# Side-chain substitutions in a nanobody against a bacterial Rieske domain-containing protein

The target is a bacterial Rieske domain-containing protein: MPHAKPDELPSGGGGRWPAAGDNFRSVQWGDMEVGYTTTGPLDCTQLYQFGGLPGGVCPCPHYGYIFEGSIRATYPNTDWPDETATAGEVYFFPAGHILIYRERTKALELNPAFALQQCMDAMQRAGQKAERAQRERELQA

The starting nanobody, numbered sequentially like the target, is: QLQLVESGGGLVQAGGSMRLSCAASRNTALYVMGWHRQAPGKQRELVAKIFLGFTDYADSVKGRFTISRDNTKNTVYLQMNSLKVEDTAVYYCAALNVFTIDDYWGQGTQVTVSS

All structures and outcomes here are computed, not measured, with each effect judged by comparing predicted interfaces.

## Tryptophan in place of Val32

The first candidate puts tryptophan in place of Val32 in the binder's CDR1, and predicted affinity is far lower. Valine rests against the target's Ala130, whereas tryptophan leaves the binder without a reliable placement. The indole is probably too large for the space beside this helix, and the starting sequence remains the working design.

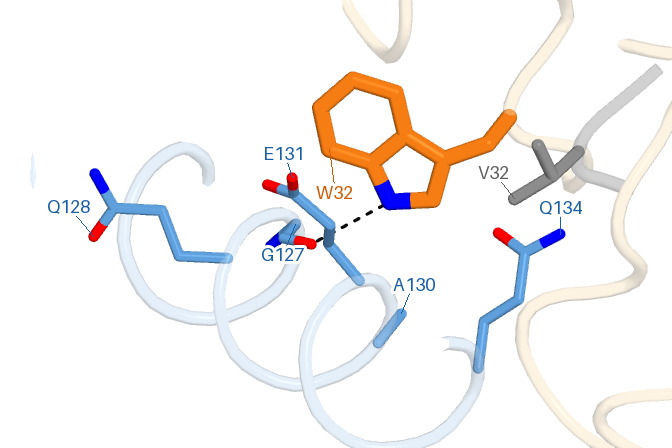
Tryptophan (orange) in place of Val32 (gray), with target residues including Ala130 and Glu131 in blue. The close-ups each come from a single predicted structure, whose polar contacts are dashed; the discussion ignores those that don't recur across predictions.

## Leucine in place of Phe54

With leucine in place of Phe54 in CDR2, the nanobody is a much poorer predicted binder. The phenyl ring lies against the target's Ala19, Met123, Gln124 and Gly127, and no dependable complex emerges with leucine. Hydrophobic character alone seems insufficient here.

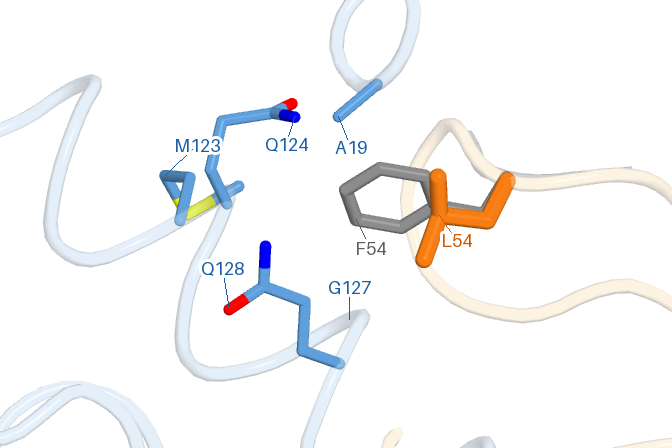
Leucine in place of Phe54, overlaid on the earlier pose, with target Ala19, Met123 and Gln124.

## Leucine in place of Asp103

Leucine in place of Asp103 in CDR3 makes the modelled interaction stronger. A salt bridge to the target's Arg137 gives way to packing against its Gln134. The binder shifts, bringing its Leu30 onto target Leu47 and its Val32 and Lys49 onto target Glu131, while its Phe51 and Phe54 lose some contacts. The benefit may come from this resettling as much as from leucine itself. Leu103 joins the working design.

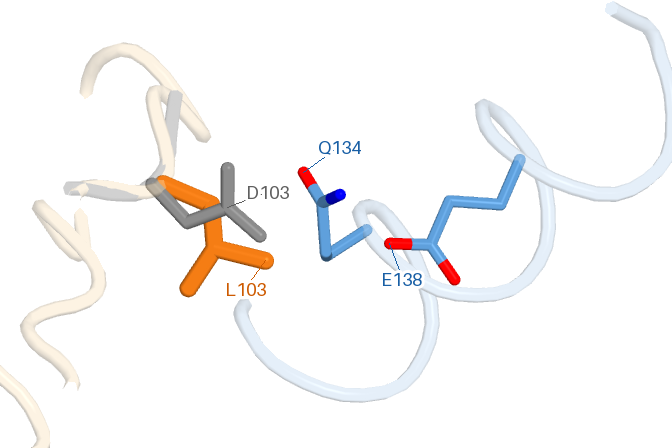
Leucine in place of Asp103, with the old binder overlaid on the new pose near target Gln134 and Glu138.

## Valine in place of Ile101

The calculation disfavors valine in place of Ile101 in CDR3. Isoleucine spans Ala130, Ala133, Gln134 and Arg137 along a target helix. Valine keeps only the packing and backbone hydrogen bond with Arg137, and the binder moves. The extra carbon apparently supplies useful reach, and isoleucine stays.

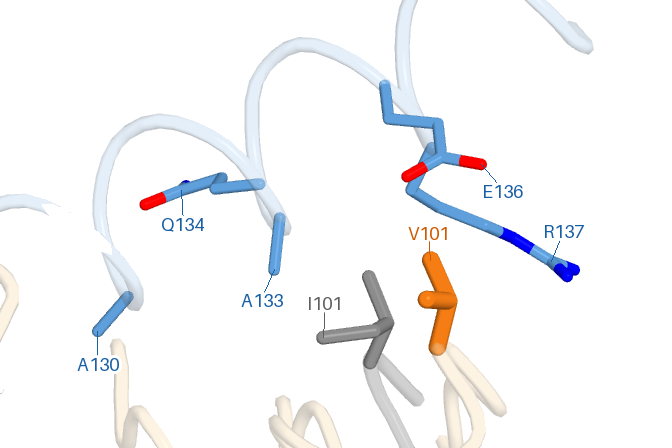
Valine in place of Ile101, beside target Ala130, Ala133, Gln134 and Arg137.

## Tyrosine in place of Phe99

A candidate with tyrosine in place of Phe99 in CDR3 is less likely to bind, by the model. Both rings touch the target's Gln46 and Phe50, but tyrosine trades packing against target Leu47 for a hydrogen bond to its backbone. That bond may not repay the cost of stripping water from a hydroxyl in a largely nonpolar patch.

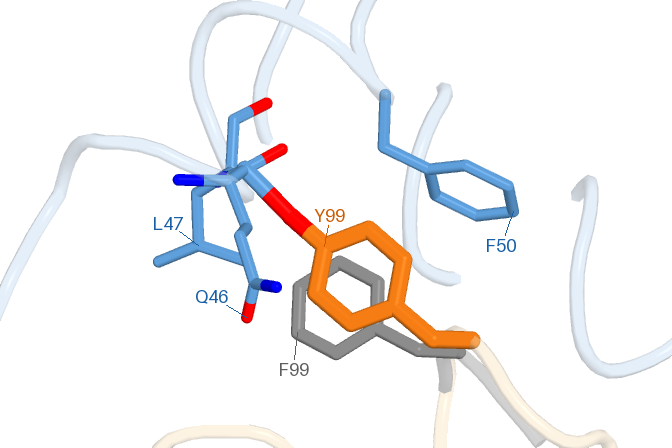
Tyrosine in place of Phe99, with target Gln46, Leu47 and Phe50.

## Tryptophan in place of Phe54

Tryptophan in place of Phe54 makes the modelled interaction much weaker. In the working design, phenylalanine meets the target's Pro18, Met120, Met123 and Gln124. Tryptophan touches Ala19, Gln124 and Gly127 instead, leaving both methionines. The larger ring seems to displace the binder, whose Asp56 ends up near the like charge of target Glu131.

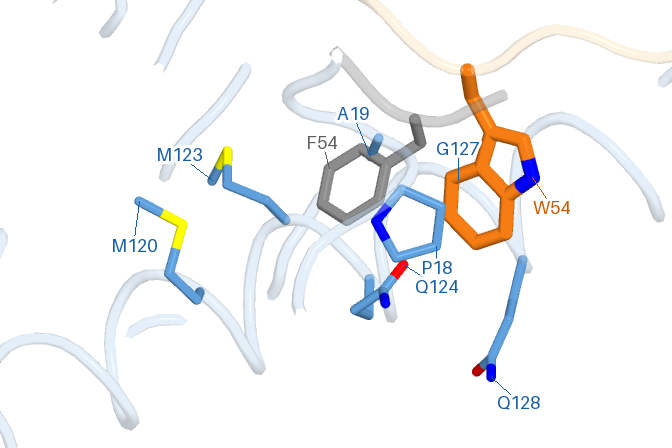
Tryptophan in place of Phe54, among target Ala19, Met120, Met123, Gln124 and Gly127.

## Proline in place of Asp102

Proline in place of Asp102 in CDR3 sharply lowers predicted affinity. Aspartate forms a salt bridge with the target's Arg137, and the proline variant has no well-defined position on the target. Either the lost charge or the constrained backbone could be responsible.

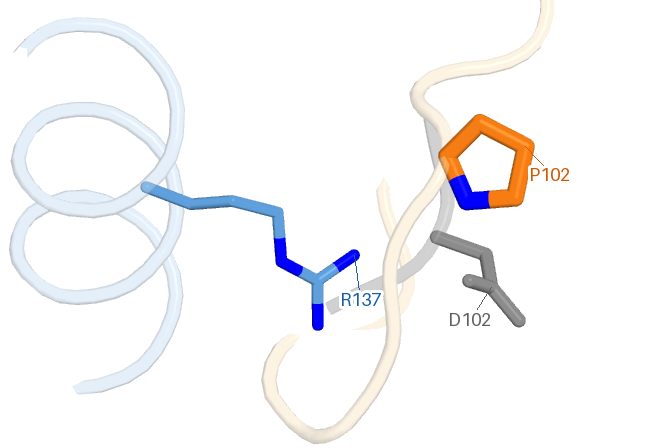
Proline in place of Asp102, overlaid on the earlier pose, with target Arg137.

## Proline in place of Gly53

Proline in place of Gly53 in CDR2 gives a better predicted binder. Glycine offers a backbone hydrogen bond to the target's Ala19, while proline brings a ring that packs against target Trp17. The binder's Phe54 also reaches Trp17, although a few contacts lapse elsewhere. Proline plausibly adds nonpolar surface while steadying the loop, and it is carried forward.

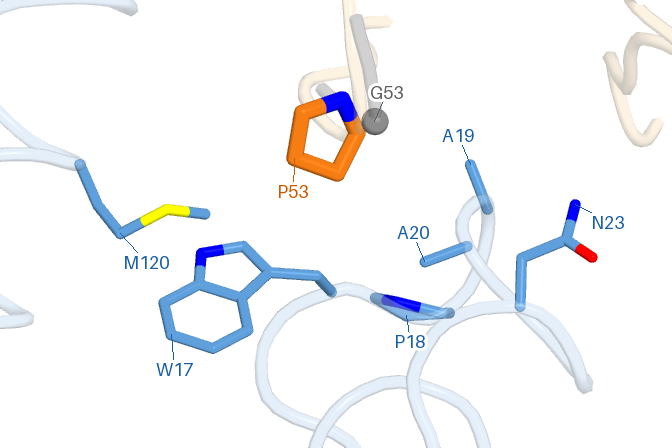
Proline in place of Gly53, near target Trp17, Ala19 and Met120.

## Aspartate in place of Phe54

With aspartate in place of Phe54, predicted affinity is higher. The position gives up the target's Trp17, Met120 and Met123, but still touches Gln124 and now hydrogen-bonds to it. The binder's Pro53 covers all the relinquished residues, which may free position 54 for a polar role. Leucine and tryptophan were tested beside Gly53, so their setting differs. The working design now carries Pro53, Asp54 and Leu103.

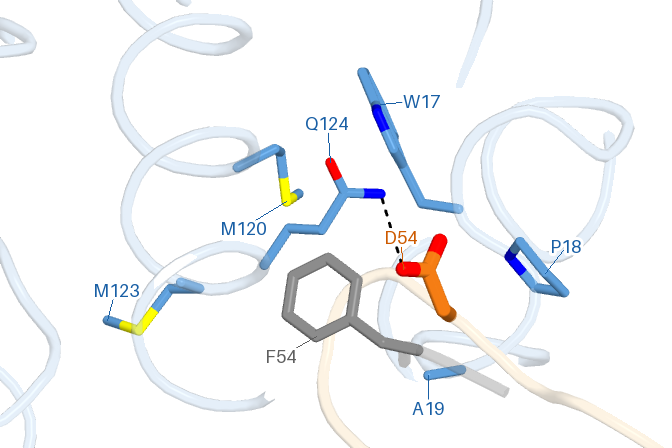
Aspartate in place of Phe54, with target Trp17, Met120, Met123 and Gln124.

## Tyrosine in place of Phe99, alongside Pro53 and Asp54

In this new background, tyrosine in place of Phe99 is strongly disfavored by the calculation. Phenylalanine now leans only on the target's Phe50, and with tyrosine the model cannot settle on a complex. The hydroxyl again appears unwelcome, though the contacts do not explain the larger penalty.

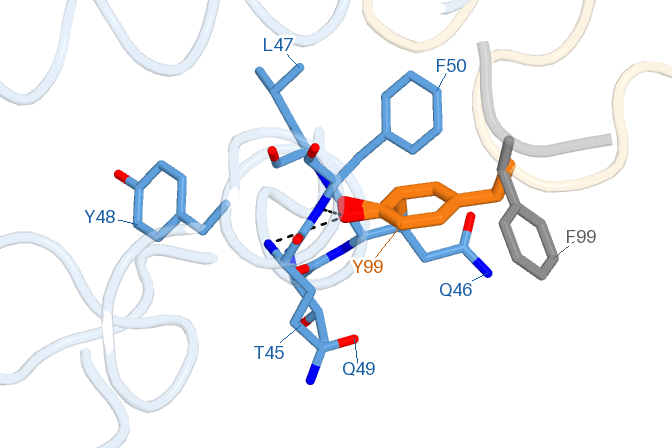
Tyrosine in place of Phe99, beside target residues Thr45 through Phe50.

## Isoleucine in place of Val98

Isoleucine in place of Val98 in CDR3 leaves predicted affinity essentially unchanged. Either side chain touches the target's Ala130, and the binder's Leu103 loses its contact with target Gln134. The added carbon finds no new partner, and the working design keeps valine.

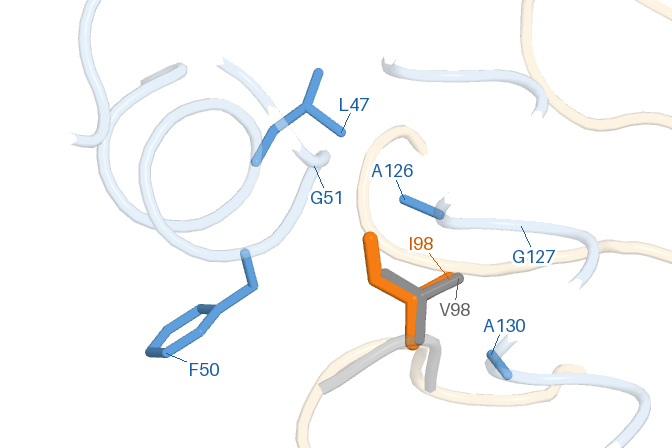
Isoleucine in place of Val98, near target Phe50, Ala126 and Ala130.

## Tyrosine in place of Leu96

Tyrosine in place of Leu96 in CDR3 makes the nanobody far less likely to bind, by the model. Leucine fits against the target's Ala130, Glu131 and Gln134, but the tyrosine variant cannot be placed with confidence. As at binder position 32, a bulky ring probably crowds the helix.

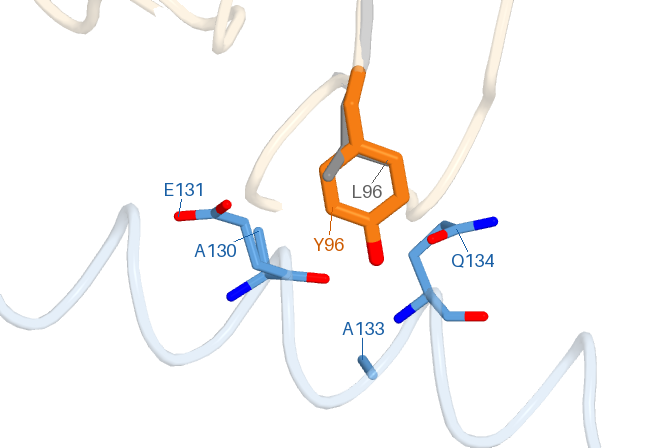
Tyrosine in place of Leu96, overlaid on the earlier pose, with target Ala130, Glu131 and Gln134.

## Threonine in place of Leu52

With threonine in place of Leu52 in CDR2, the modelled interaction gets much weaker. Leucine nestles among the target's Ala19, Ala20 and Met120, whereas threonine holds no consistent contact. The binder shifts, and its Phe51 and Leu103 lose packing too. Threonine is likely too short and polar for this patch.

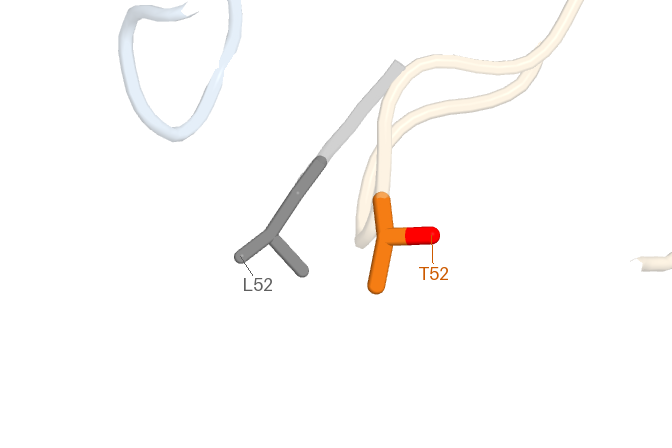
Threonine in place of Leu52, with the old binder overlaid on the new pose and no target residue near enough to draw.

## Tyrosine in place of Pro53

Tyrosine in place of Pro53 yields a poorer predicted binder. It keeps the target's Trp17, Met120 and Met123 and adds Ala20 and Phe24, but loses Gln124 and the backbone hydrogen bond to Ala19. Backbone geometry may matter more here than added bulk.

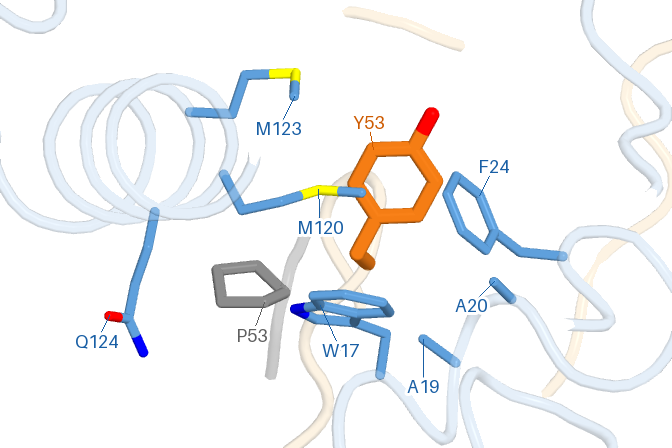
Tyrosine in place of Pro53, among target Trp17, Ala20, Phe24, Met120 and Met123.

## Lysine in place of Ile101

For lysine in place of Ile101, predicted affinity is far lower. Isoleucine lies along the target helix from Ala130 to Arg137, and lysine yields no trustworthy arrangement. A positive charge probably suits neither the helix's alanines nor its arginine.

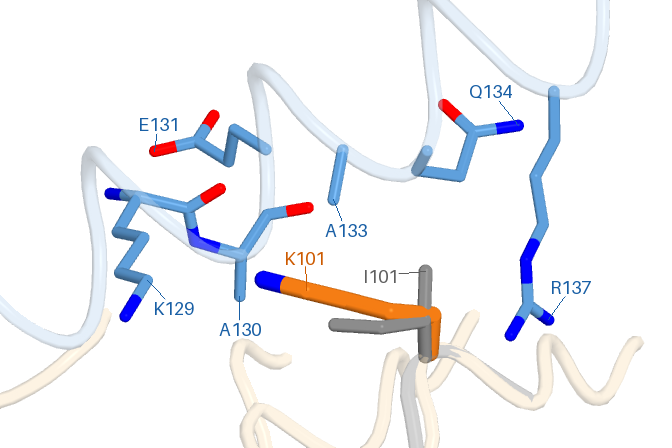
Lysine in place of Ile101, overlaid on the earlier pose, with target Lys129, Ala133 and Arg137.

## Glycine in place of Pro53

Restoring glycine in place of Pro53 is heavily disfavored by the calculation. The backbone still hydrogen-bonds to target Ala19 and adds a bond to Asn23, but packing against Trp17, Met120, Met123 and Gln124 vanishes from this position, and the binder moves. With the binder's Phe54 already gone, there is presumably no neighboring ring to compensate.

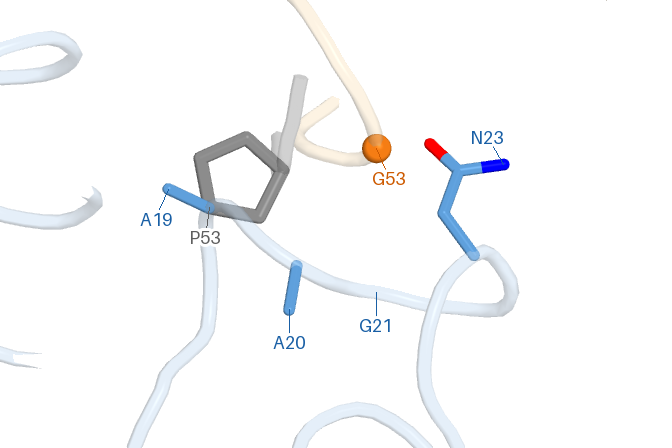
Glycine in place of Pro53, with the old binder overlaid on the new pose near target Ala19 and Asn23.

## Glutamine in place of Ile101

Glutamine in place of Ile101 produces a much poorer predicted binder. Where isoleucine covers the target's Ala130, Ala133, Gln134 and Arg137, glutamine gives no convincing complex. Together with valine and lysine, this suggests that the position needs both nonpolar character and sufficient size.

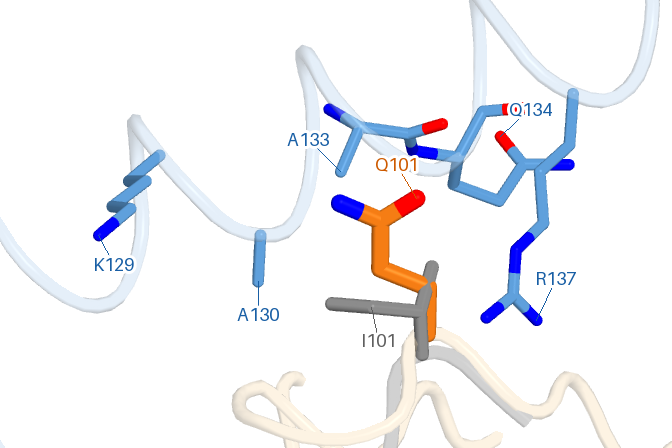
Glutamine in place of Ile101, overlaid on the earlier pose, with target Ala130, Ala133, Gln134 and Arg137.

## The design with Pro53, Asp54 and Leu103

The best design has proline in place of Gly53, aspartate in place of Phe54 and leucine in place of Asp103. Its interface is confidently modelled, and it is a far better predicted binder than the starting nanobody.

Its sequence is: QLQLVESGGGLVQAGGSMRLSCAASRNTALYVMGWHRQAPGKQRELVAKIFLPDTDYADSVKGRFTISRDNTKNTVYLQMNSLKVEDTAVYYCAALNVFTIDLYWGQGTQVTVSS

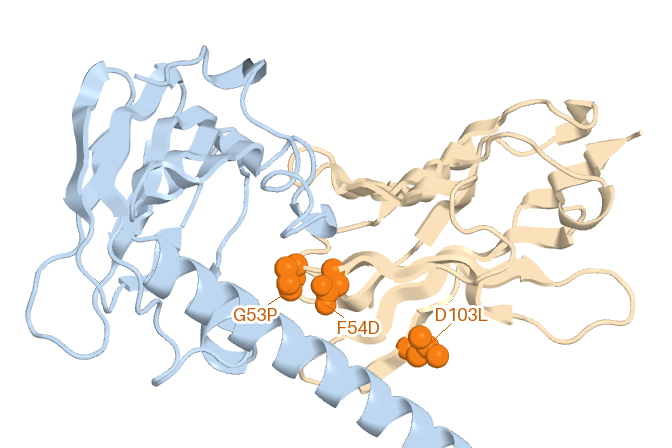
The final complex, with the target pale blue, the binder pale orange and the substituted side chains as orange spheres.

## What the target wants from a binder

In CDR2, the predictions favor nonpolar side chains, Leu52 and Pro53, against the target's Trp17, Ala19, Ala20, Met120 and Met123, with a backbone hydrogen bond to Ala19. Once proline is present, they prefer aspartate at binder position 54, bonded to target Gln124.

In CDR3, they favor aliphatic residues at 96, 98, 101 and 103 along the target helix from Ala130 to Arg137, with valine and isoleucine about equal at 98, and phenylalanine at 99 against target Phe50. The favored design also keeps Asp102, as well as a salt bridge from its Lys49 to target Glu131, although that lysine was never varied.

The calculations argue against large aromatics at binder positions 32 and 96, a hydroxyl on the ring at 99, shorter or polar side chains at 52 and 101, and proline at 102. They also disfavor glycine or tyrosine at 53 and, at least beside Gly53, leucine or tryptophan at 54.